Client: The target is protein GrpE from Ligilactobacillus equi: MTDKYYRAEAEMANMTKRMKKEQEQILKYQGQDLIKEILPSLDNLNRALEIEVDDEASVQLKKGVEMVASGVENALKNHHVEKIASLGEKFDPTKHQAVQSVPVEDGQEADTIVQVFQDGYMLKDRVLRPAMVVVAQ

The starting binder is this nanobody, with both chains numbered sequentially: QVQLAETGGGLVQPGGARTLSCAASESIRIFISLGWYRQAPGKPRELVAEIVGEIFTRYGDSLKGRFTISRDNAANTVNLQMNNLAPEDTALYYCNAKIRLRGRSYSYWGQGTQVTVSS

Predicted starting complex, target first:
Amino acid sequence: MTDKYYRAEAEMANMTKRMKKEQEQILKYQGQDLIKEILPSLDNLNRALEIEVDDEASVQLKKGVEMVASGVENALKNHHVEKIASLGEKFDPTKHQAVQSVPVEDGQEADTIVQVFQDGYMLKDRVLRPAMVVVAQ
Amino acid sequence: QVQLAETGGGLVQPGGARTLSCAASESIRIFISLGWYRQAPGKPRELVAEIVGEIFTRYGDSLKGRFTISRDNAANTVNLQMNNLAPEDTALYYCNAKIRLRGRSYSYWGQGTQVTVSS
């Protein structure tokens, strides 16, 4: 009787400890699904900035789009979502995904990222989405 | 070397429709923009349609909303739907793709596909 009671108490304590640990993980990465759904819209904002414009009205509109994109990225940063460093960095398969490779040029190190086609993002220590890049090889 | 291959040209009757397709040797995801240009005999090459990223499109002024550009990442193609074709749409249609690498811009062109609208 006494042994069964202490065994049951230990099992409840272990269940409580496991449940609390699981809750902490949920809270740590809360919002990751929403963030993942916002990233394509941020991609479109950044892609719009690649459009070359030469008339005054379009230039001003493009500056406004740039401010919106920066504002979204700052809001993400305030919630511990940061852009993965990519252009000019060494390729890291845990953070980057190579879509294509190009030959190295003289004086360039192999496995250097030479273009970023889609930014990657981390929520704290978790990669939400790798950066999609071109590497020199 | 990026290679672009256009298909879908040919003879069309006035008022007809046609879809042009451009297949790329590289993933189309790597390009800043994808587009279609055309050149009629004796005229300069002109913009028909351009798509930047997934959703930003622009069209040549002479096309009056009759043409639609789209991209198909799964098929790795960029497509041009042409409706209500007229003899003035007769031209050689070129696929274009633009990329930026190491801070430099590159532009690639296909061989072109002829669209002829009978008068």

Consultant: Every structure and outcome here reflects a computed view of the interface, not a laboratory measurement.

Client: The first step is I55T in the binder's CDR2, where isoleucine rests against target N44. Is predicted binding lost?

Consultant: Yes, it declines, and the binder has no reliable placement. Threonine, smaller and more polar, probably covers N44 less well.

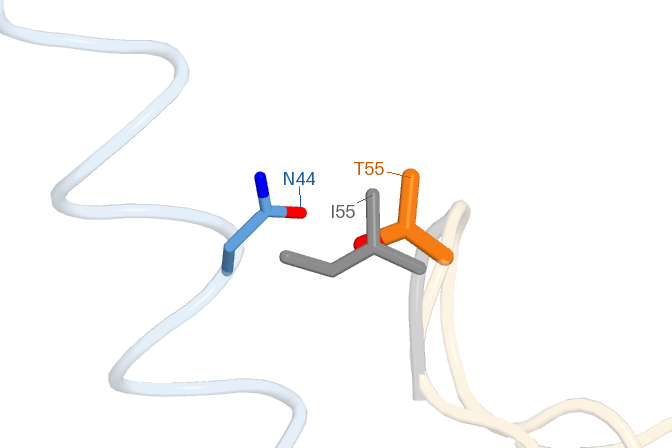
I55T overlaid on the earlier pose near target N44, with the old side chain gray, the new orange and the target blue. Here and below, any dashes link polar atoms that lie close in one sampled model; some don't hold up in repeat predictions, and the text doesn't count them.

Client: Binder I32, in CDR1, lies against target E50. Judge I32M: does modelled binding drop?

Consultant: No, it holds steady. Methionine makes no lasting target contact, suggesting that this packing contributes little. The working design keeps I32.

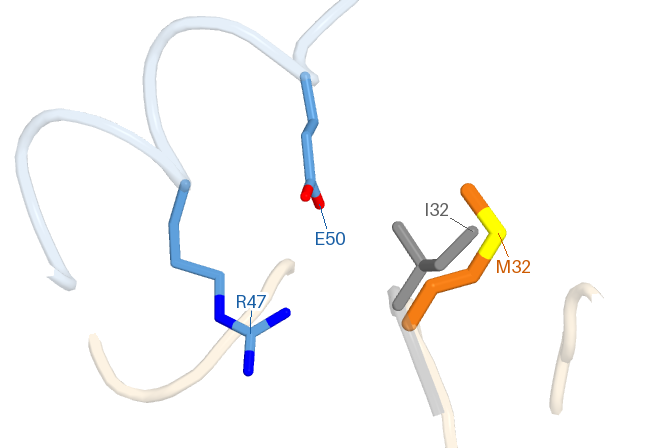
I32M beside target R47 and E50.

Client: Binder G53 grazes target R47. In CDR3, R100 forms a salt bridge with target E50 and a backbone hydrogen bond to Q115, while binder R102 engages target P103, E105, Q108 and V114. Say what G53R, R100T and R102E together do to the interaction.

Consultant: They loosen it greatly in the prediction, leaving no credible pose. Losing two arginines that pair with glutamates is a plausible cause, though this step cannot separate the mutations.

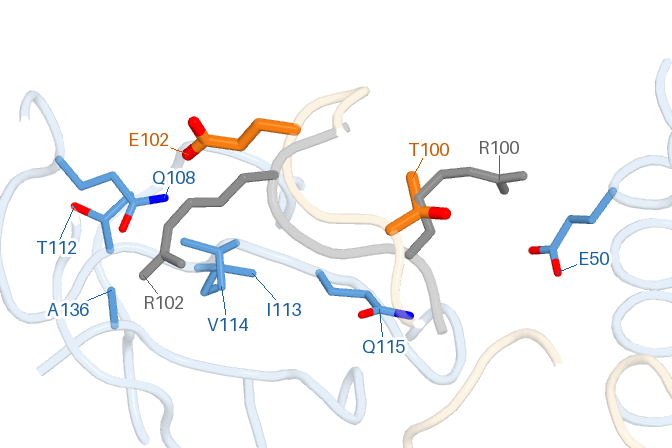
R102E and R100T with nearby target residues, including E50, Q108, V114 and Q115.

Client: Binder F31, in CDR1, only brushes target R47. Does F31V tend to improve or spoil predicted binding?

Consultant: It seems to do neither. Valine has no stable contact, and binder R100 and L101 lose their links to target Q115, apparently at little cost. F31 stays.

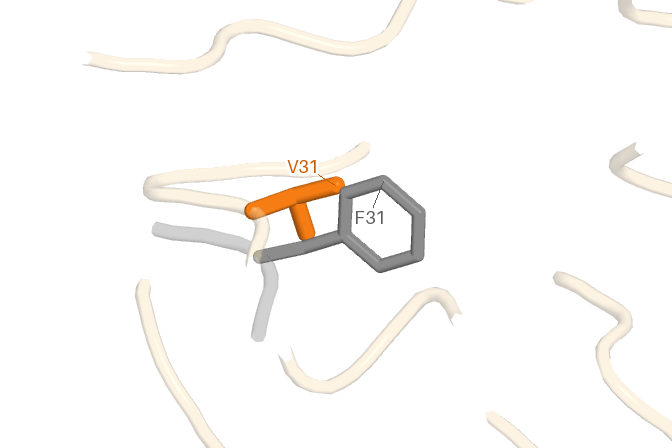
F31V, with no target residue close enough to draw.

Client: Binder E26, also in CDR1, hydrogen-bonds to target Q100. Is binding lost with E26T?

Consultant: No, predicted binding improves, and T26 enters the working design. Threonine also hydrogen-bonds to Q100, so the contacts don't explain the gain.

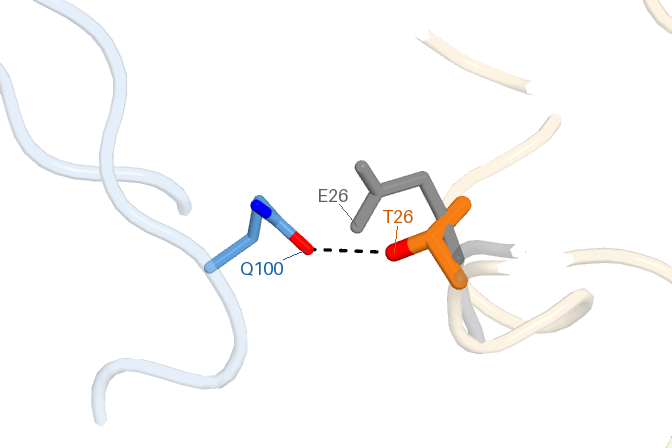
E26T beside target Q100.

Client: Binder I30 leans on F117, in a target strand. Judge I30L: does binding drop?

Consultant: Yes, it is predicted to drop, even though leucine touches both target F117 and Q100. Isoleucine branches closer to the backbone, which may fit this spot or support the loop better.

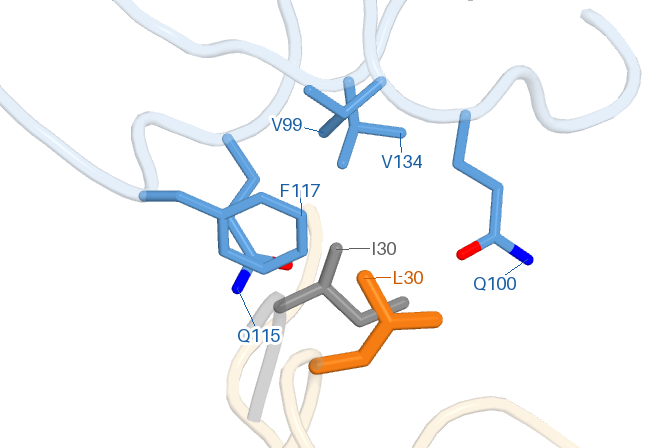
I30L among target residues including Q100, Q115 and F117.

Client: Binder E54 skims target N44, binder F56 covers target N44, R47, A48 and I51, and binder I99 has no consistent contact in the working design. What do E54V, F56L and I99Y do to the interaction?

Consultant: They loosen the modelled interaction sharply, and the docking becomes uncertain. Leucine may fit the target helix poorly, or tyrosine may crowd the interface, but neither effect is isolated.

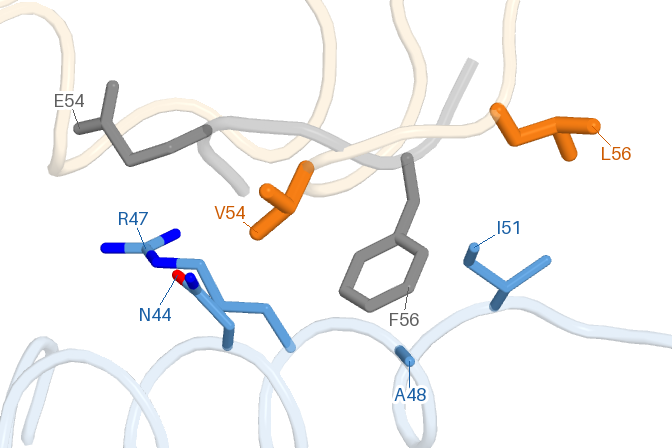
F56L and E54V near target N44, R47, A48 and I51.

Client: Binder G53 sits at the edge of target R47, binder F56 covers that same helical patch, and binder L101 meets target Q115 and V134. Do G53D, F56E and L101E tend to improve or spoil binding?

Consultant: They spoil predicted binding badly, with no dependable pose. Burying carboxylates where hydrophobic side chains sat is probably costly, because they must shed water. Each mutation's share is unknown.

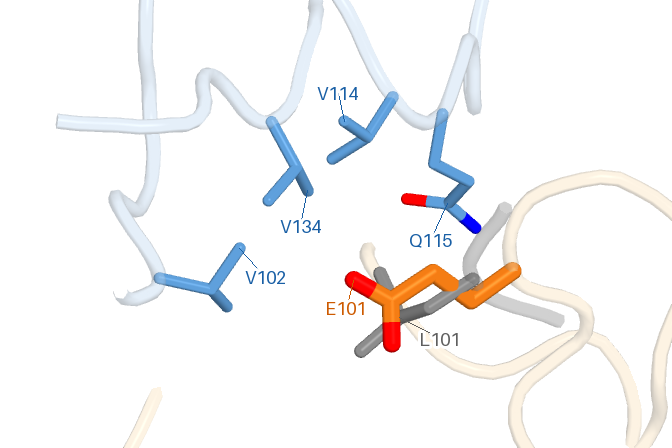
L101E overlaid on the earlier pose, with target V102, V114, Q115 and V134.

Client: Binder V52, in CDR2, touches target I51. Is binding lost with V52A?

Consultant: No, it's preserved in the prediction. Alanine still reaches I51, and binder I30 gains contact with target V134. A methyl group seems sufficient, but the working design is unchanged.

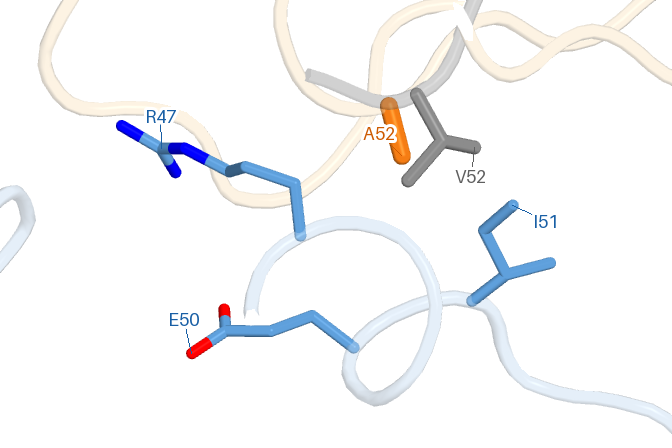
V52A beside target R47, E50 and I51.

Client: Binder R102 lies along target E105 and V114, forms a salt bridge with E105, and hydrogen-bonds to Q108 and the backbones of P103 and V114. Judge R102K: does predicted binding drop?

Consultant: Yes, it drops, and the binder's position becomes unclear. Lysine keeps the charge, so the site probably needs arginine's flat guanidinium group, which donates hydrogen bonds in several directions.

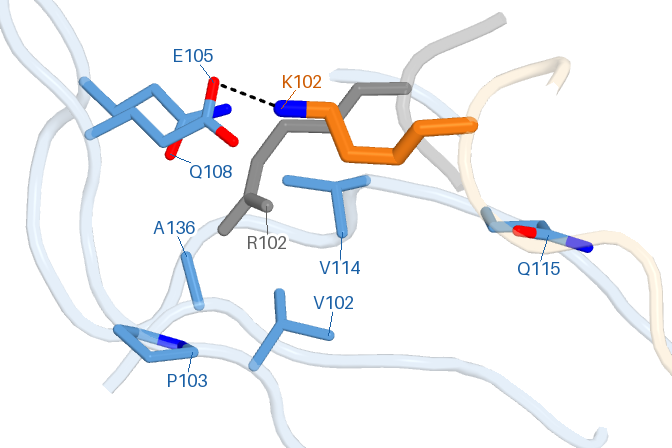
R102K among target residues including P103, E105, Q108 and V114.

Client: Binder V52 touches target I51, binder F56 spans target N44, R47, A48 and I51, and S105 in CDR3 has no regular partner. Say what V52A, F56V and S105R do to the interaction.

Consultant: They are predicted to tighten it, and all three join the working design. Binder R105 forms salt bridges with target E50 and E52 and hydrogen-bonds to the E50 backbone. Binder A52 meets target R47 and I51, while V56 retains target N44 and A48.

Elsewhere, binder I30 gains target V134, binder R58 gains target I51, and binder L101 shifts from target Q115 and V134 to V114. The new charge pairing is a likely contributor, since V52A alone changes little, but it cannot be separated from F56V.

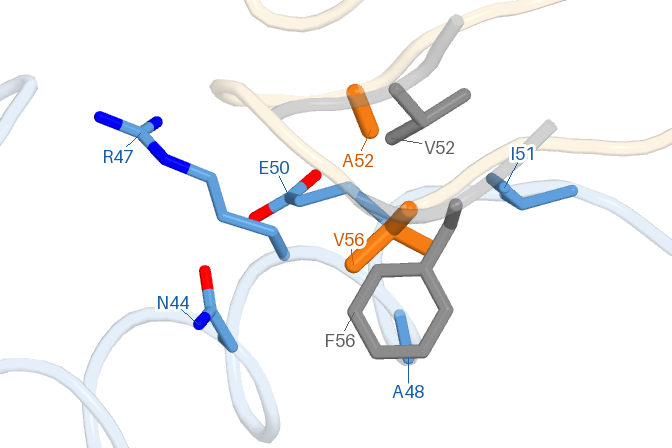
F56V and V52A with target N44, R47, A48, E50 and I51.

Client: Binder T26 hydrogen-bonds to target Q100. Does the reversal T26E tend to improve or spoil modelled binding?

Consultant: Seemingly neither. Glutamate keeps the bond, so threonine's earlier advantage may depend on the surrounding sequence. T26 stays.

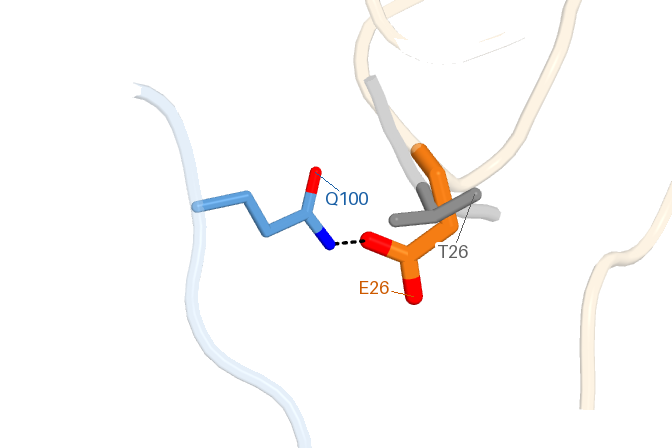
T26E beside target Q100.

Client: Binder I30 now contacts target Q100, F117 and V134, with a backbone hydrogen bond to Q115. Binder V56 touches target N44 and A48, and R105 pairs with target E50 and E52. Is binding lost with I30N, V56L and R105D?

Consultant: Yes, predicted binding declines steeply, and no convincing arrangement emerges. Aspartate probably repels the glutamates, and asparagine may weaken hydrophobic packing, though the effects are entangled.

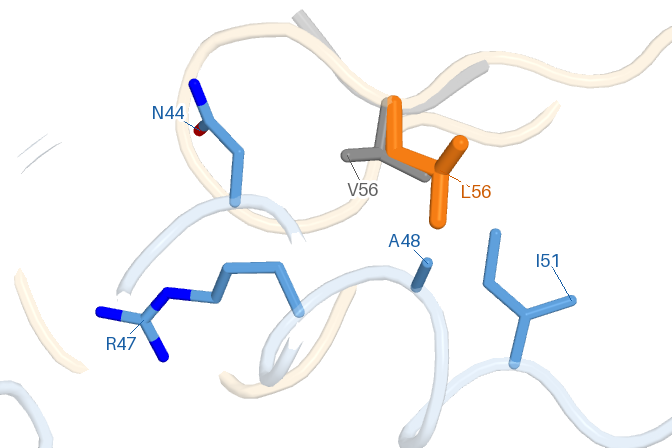
V56L overlaid on the earlier pose, with target N44, R47, A48 and I51.

Client: From those same binder residues and contacts, judge I30L, V56Y and R105Y: does binding drop?

Consultant: Yes, it drops heavily in the prediction, without a trustworthy pose. I30L is already unfavorable alone in an earlier design. The tyrosines may add crowding at binder position 56 and forfeit the salt bridges at 105.

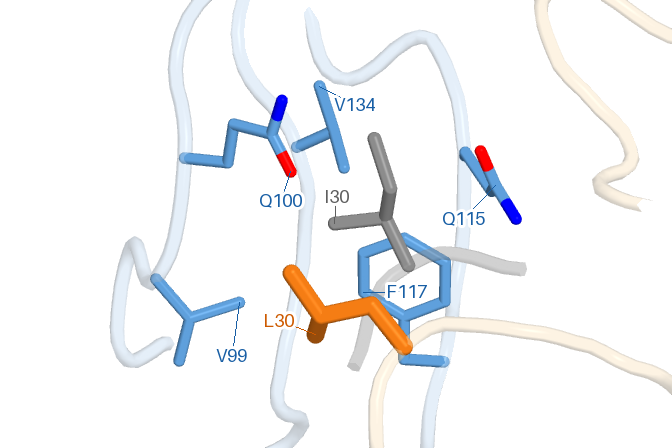
I30L with target V99, Q100, Q115, F117 and V134.

Client: Binder R102 still holds target P103, E105, Q108 and V114. Say what R102E alone does to the interaction.

Consultant: It loosens the computed interaction severely, leaving the placement unresolved. Glutamate lacks arginine's side-chain donors and probably repels target E105, consistent with a larger penalty than lysine's.

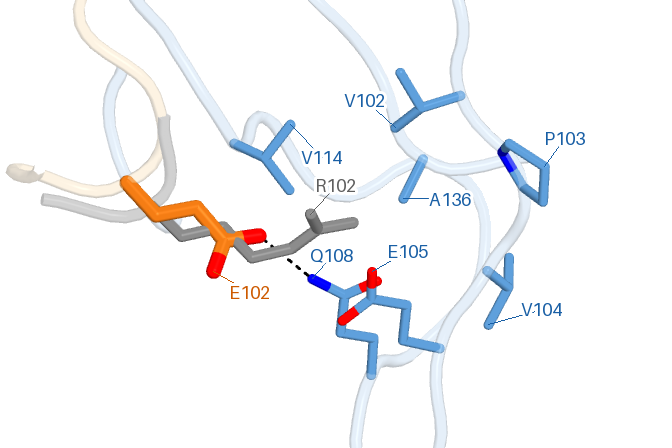
R102E among target residues including P103, E105, Q108 and V114.

Client: Binder G53 scarcely reaches target R47. Does G53R alone tend to improve or spoil binding?

Consultant: It spoils predicted binding badly, despite a new salt bridge to target E50 and another between binder R100 and target E52. Binder I55 moves from target N44 to R47 and I51, binder I30 loses target F117, and binder A52 loses target R47. The bulky side chain probably displaces the existing packing.

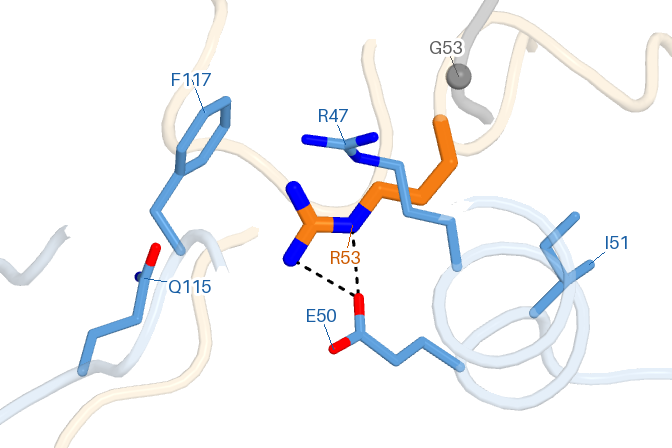
G53R with the old binder overlaid on the new pose, near target R47, E50, I51, Q115 and F117.

Client: Binder I99, in CDR3, now rests against target Q115. Is binding lost with I99R?

Consultant: No, predicted binding strengthens, and the working design takes R99. Arginine hydrogen-bonds to target Q100 and Q115, although binder I30 loses target V134. A long hydrogen-bond donor probably suits these glutamines better than a hydrocarbon.

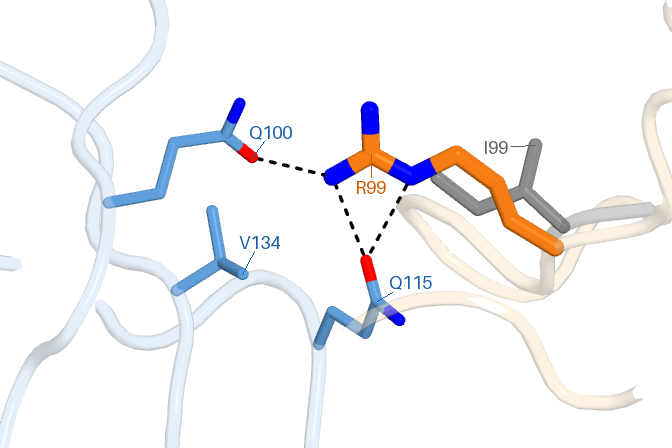
I99R beside target Q100, Q115 and V134.

Client: Binder S33, in CDR1, has no persistent target contact. Judge S33I: does modelled binding drop?

Consultant: No, it holds steady. Isoleucine reaches target E50 and I51, but the extra contact apparently adds little, so S33 stays.

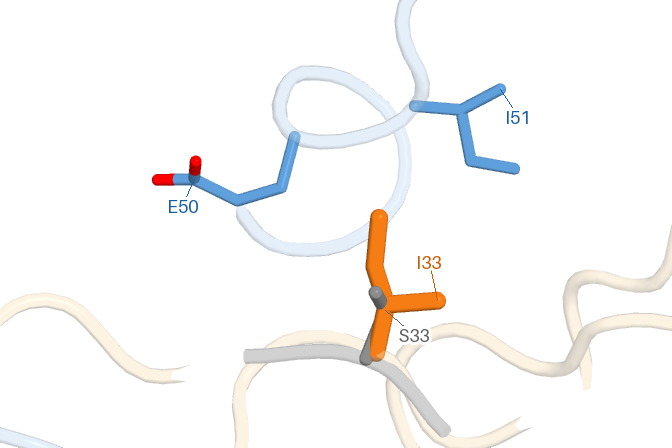
S33I beside target E50 and I51.

Client: Which design is best overall?

Consultant: The one carrying E26T, V52A, F56V, I99R and S105R. It is predicted to bind far better than the start, with moderate confidence in its interface: QVQLAETGGGLVQPGGARTLSCAASTSIRIFISLGWYRQAPGKPRELVAEIAGEIVTRYGDSLKGRFTISRDNAANTVNLQMNNLAPEDTALYYCNAKRRLRGRRYSYWGQGTQVTVSS

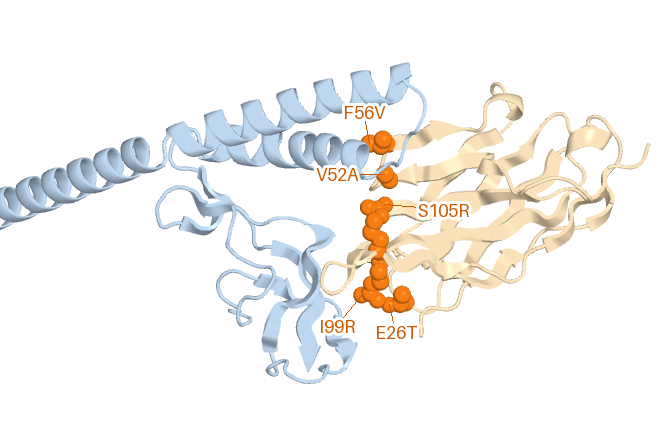
The final complex, with the target pale blue, the binder pale orange and side chains that differ from the start as orange spheres.

Client: What does this target want from a binder?

Consultant: The predictions favor CDR3 arginines with specific partners. The clearest is binder R102, at target P103, E105, Q108 and V114, where even lysine falls short. Binder R99 suits target Q100 and Q115. Binder R100 and R105 pair with the acidic patch around target E50, though their support comes only from combined mutations.

They also favor well-fitted hydrophobic side chains: binder I30 against target F117 and binder I55 against target N44, with small residues sufficient at binder positions 52 and 56. At binder position 26, either threonine or glutamate can bond to target Q100.

They argue against leucine at binder position 30, threonine at 55, arginine in place of G53, and acidic residues facing the target's glutamates. A new salt bridge is a poor trade if the surrounding packing has to give way.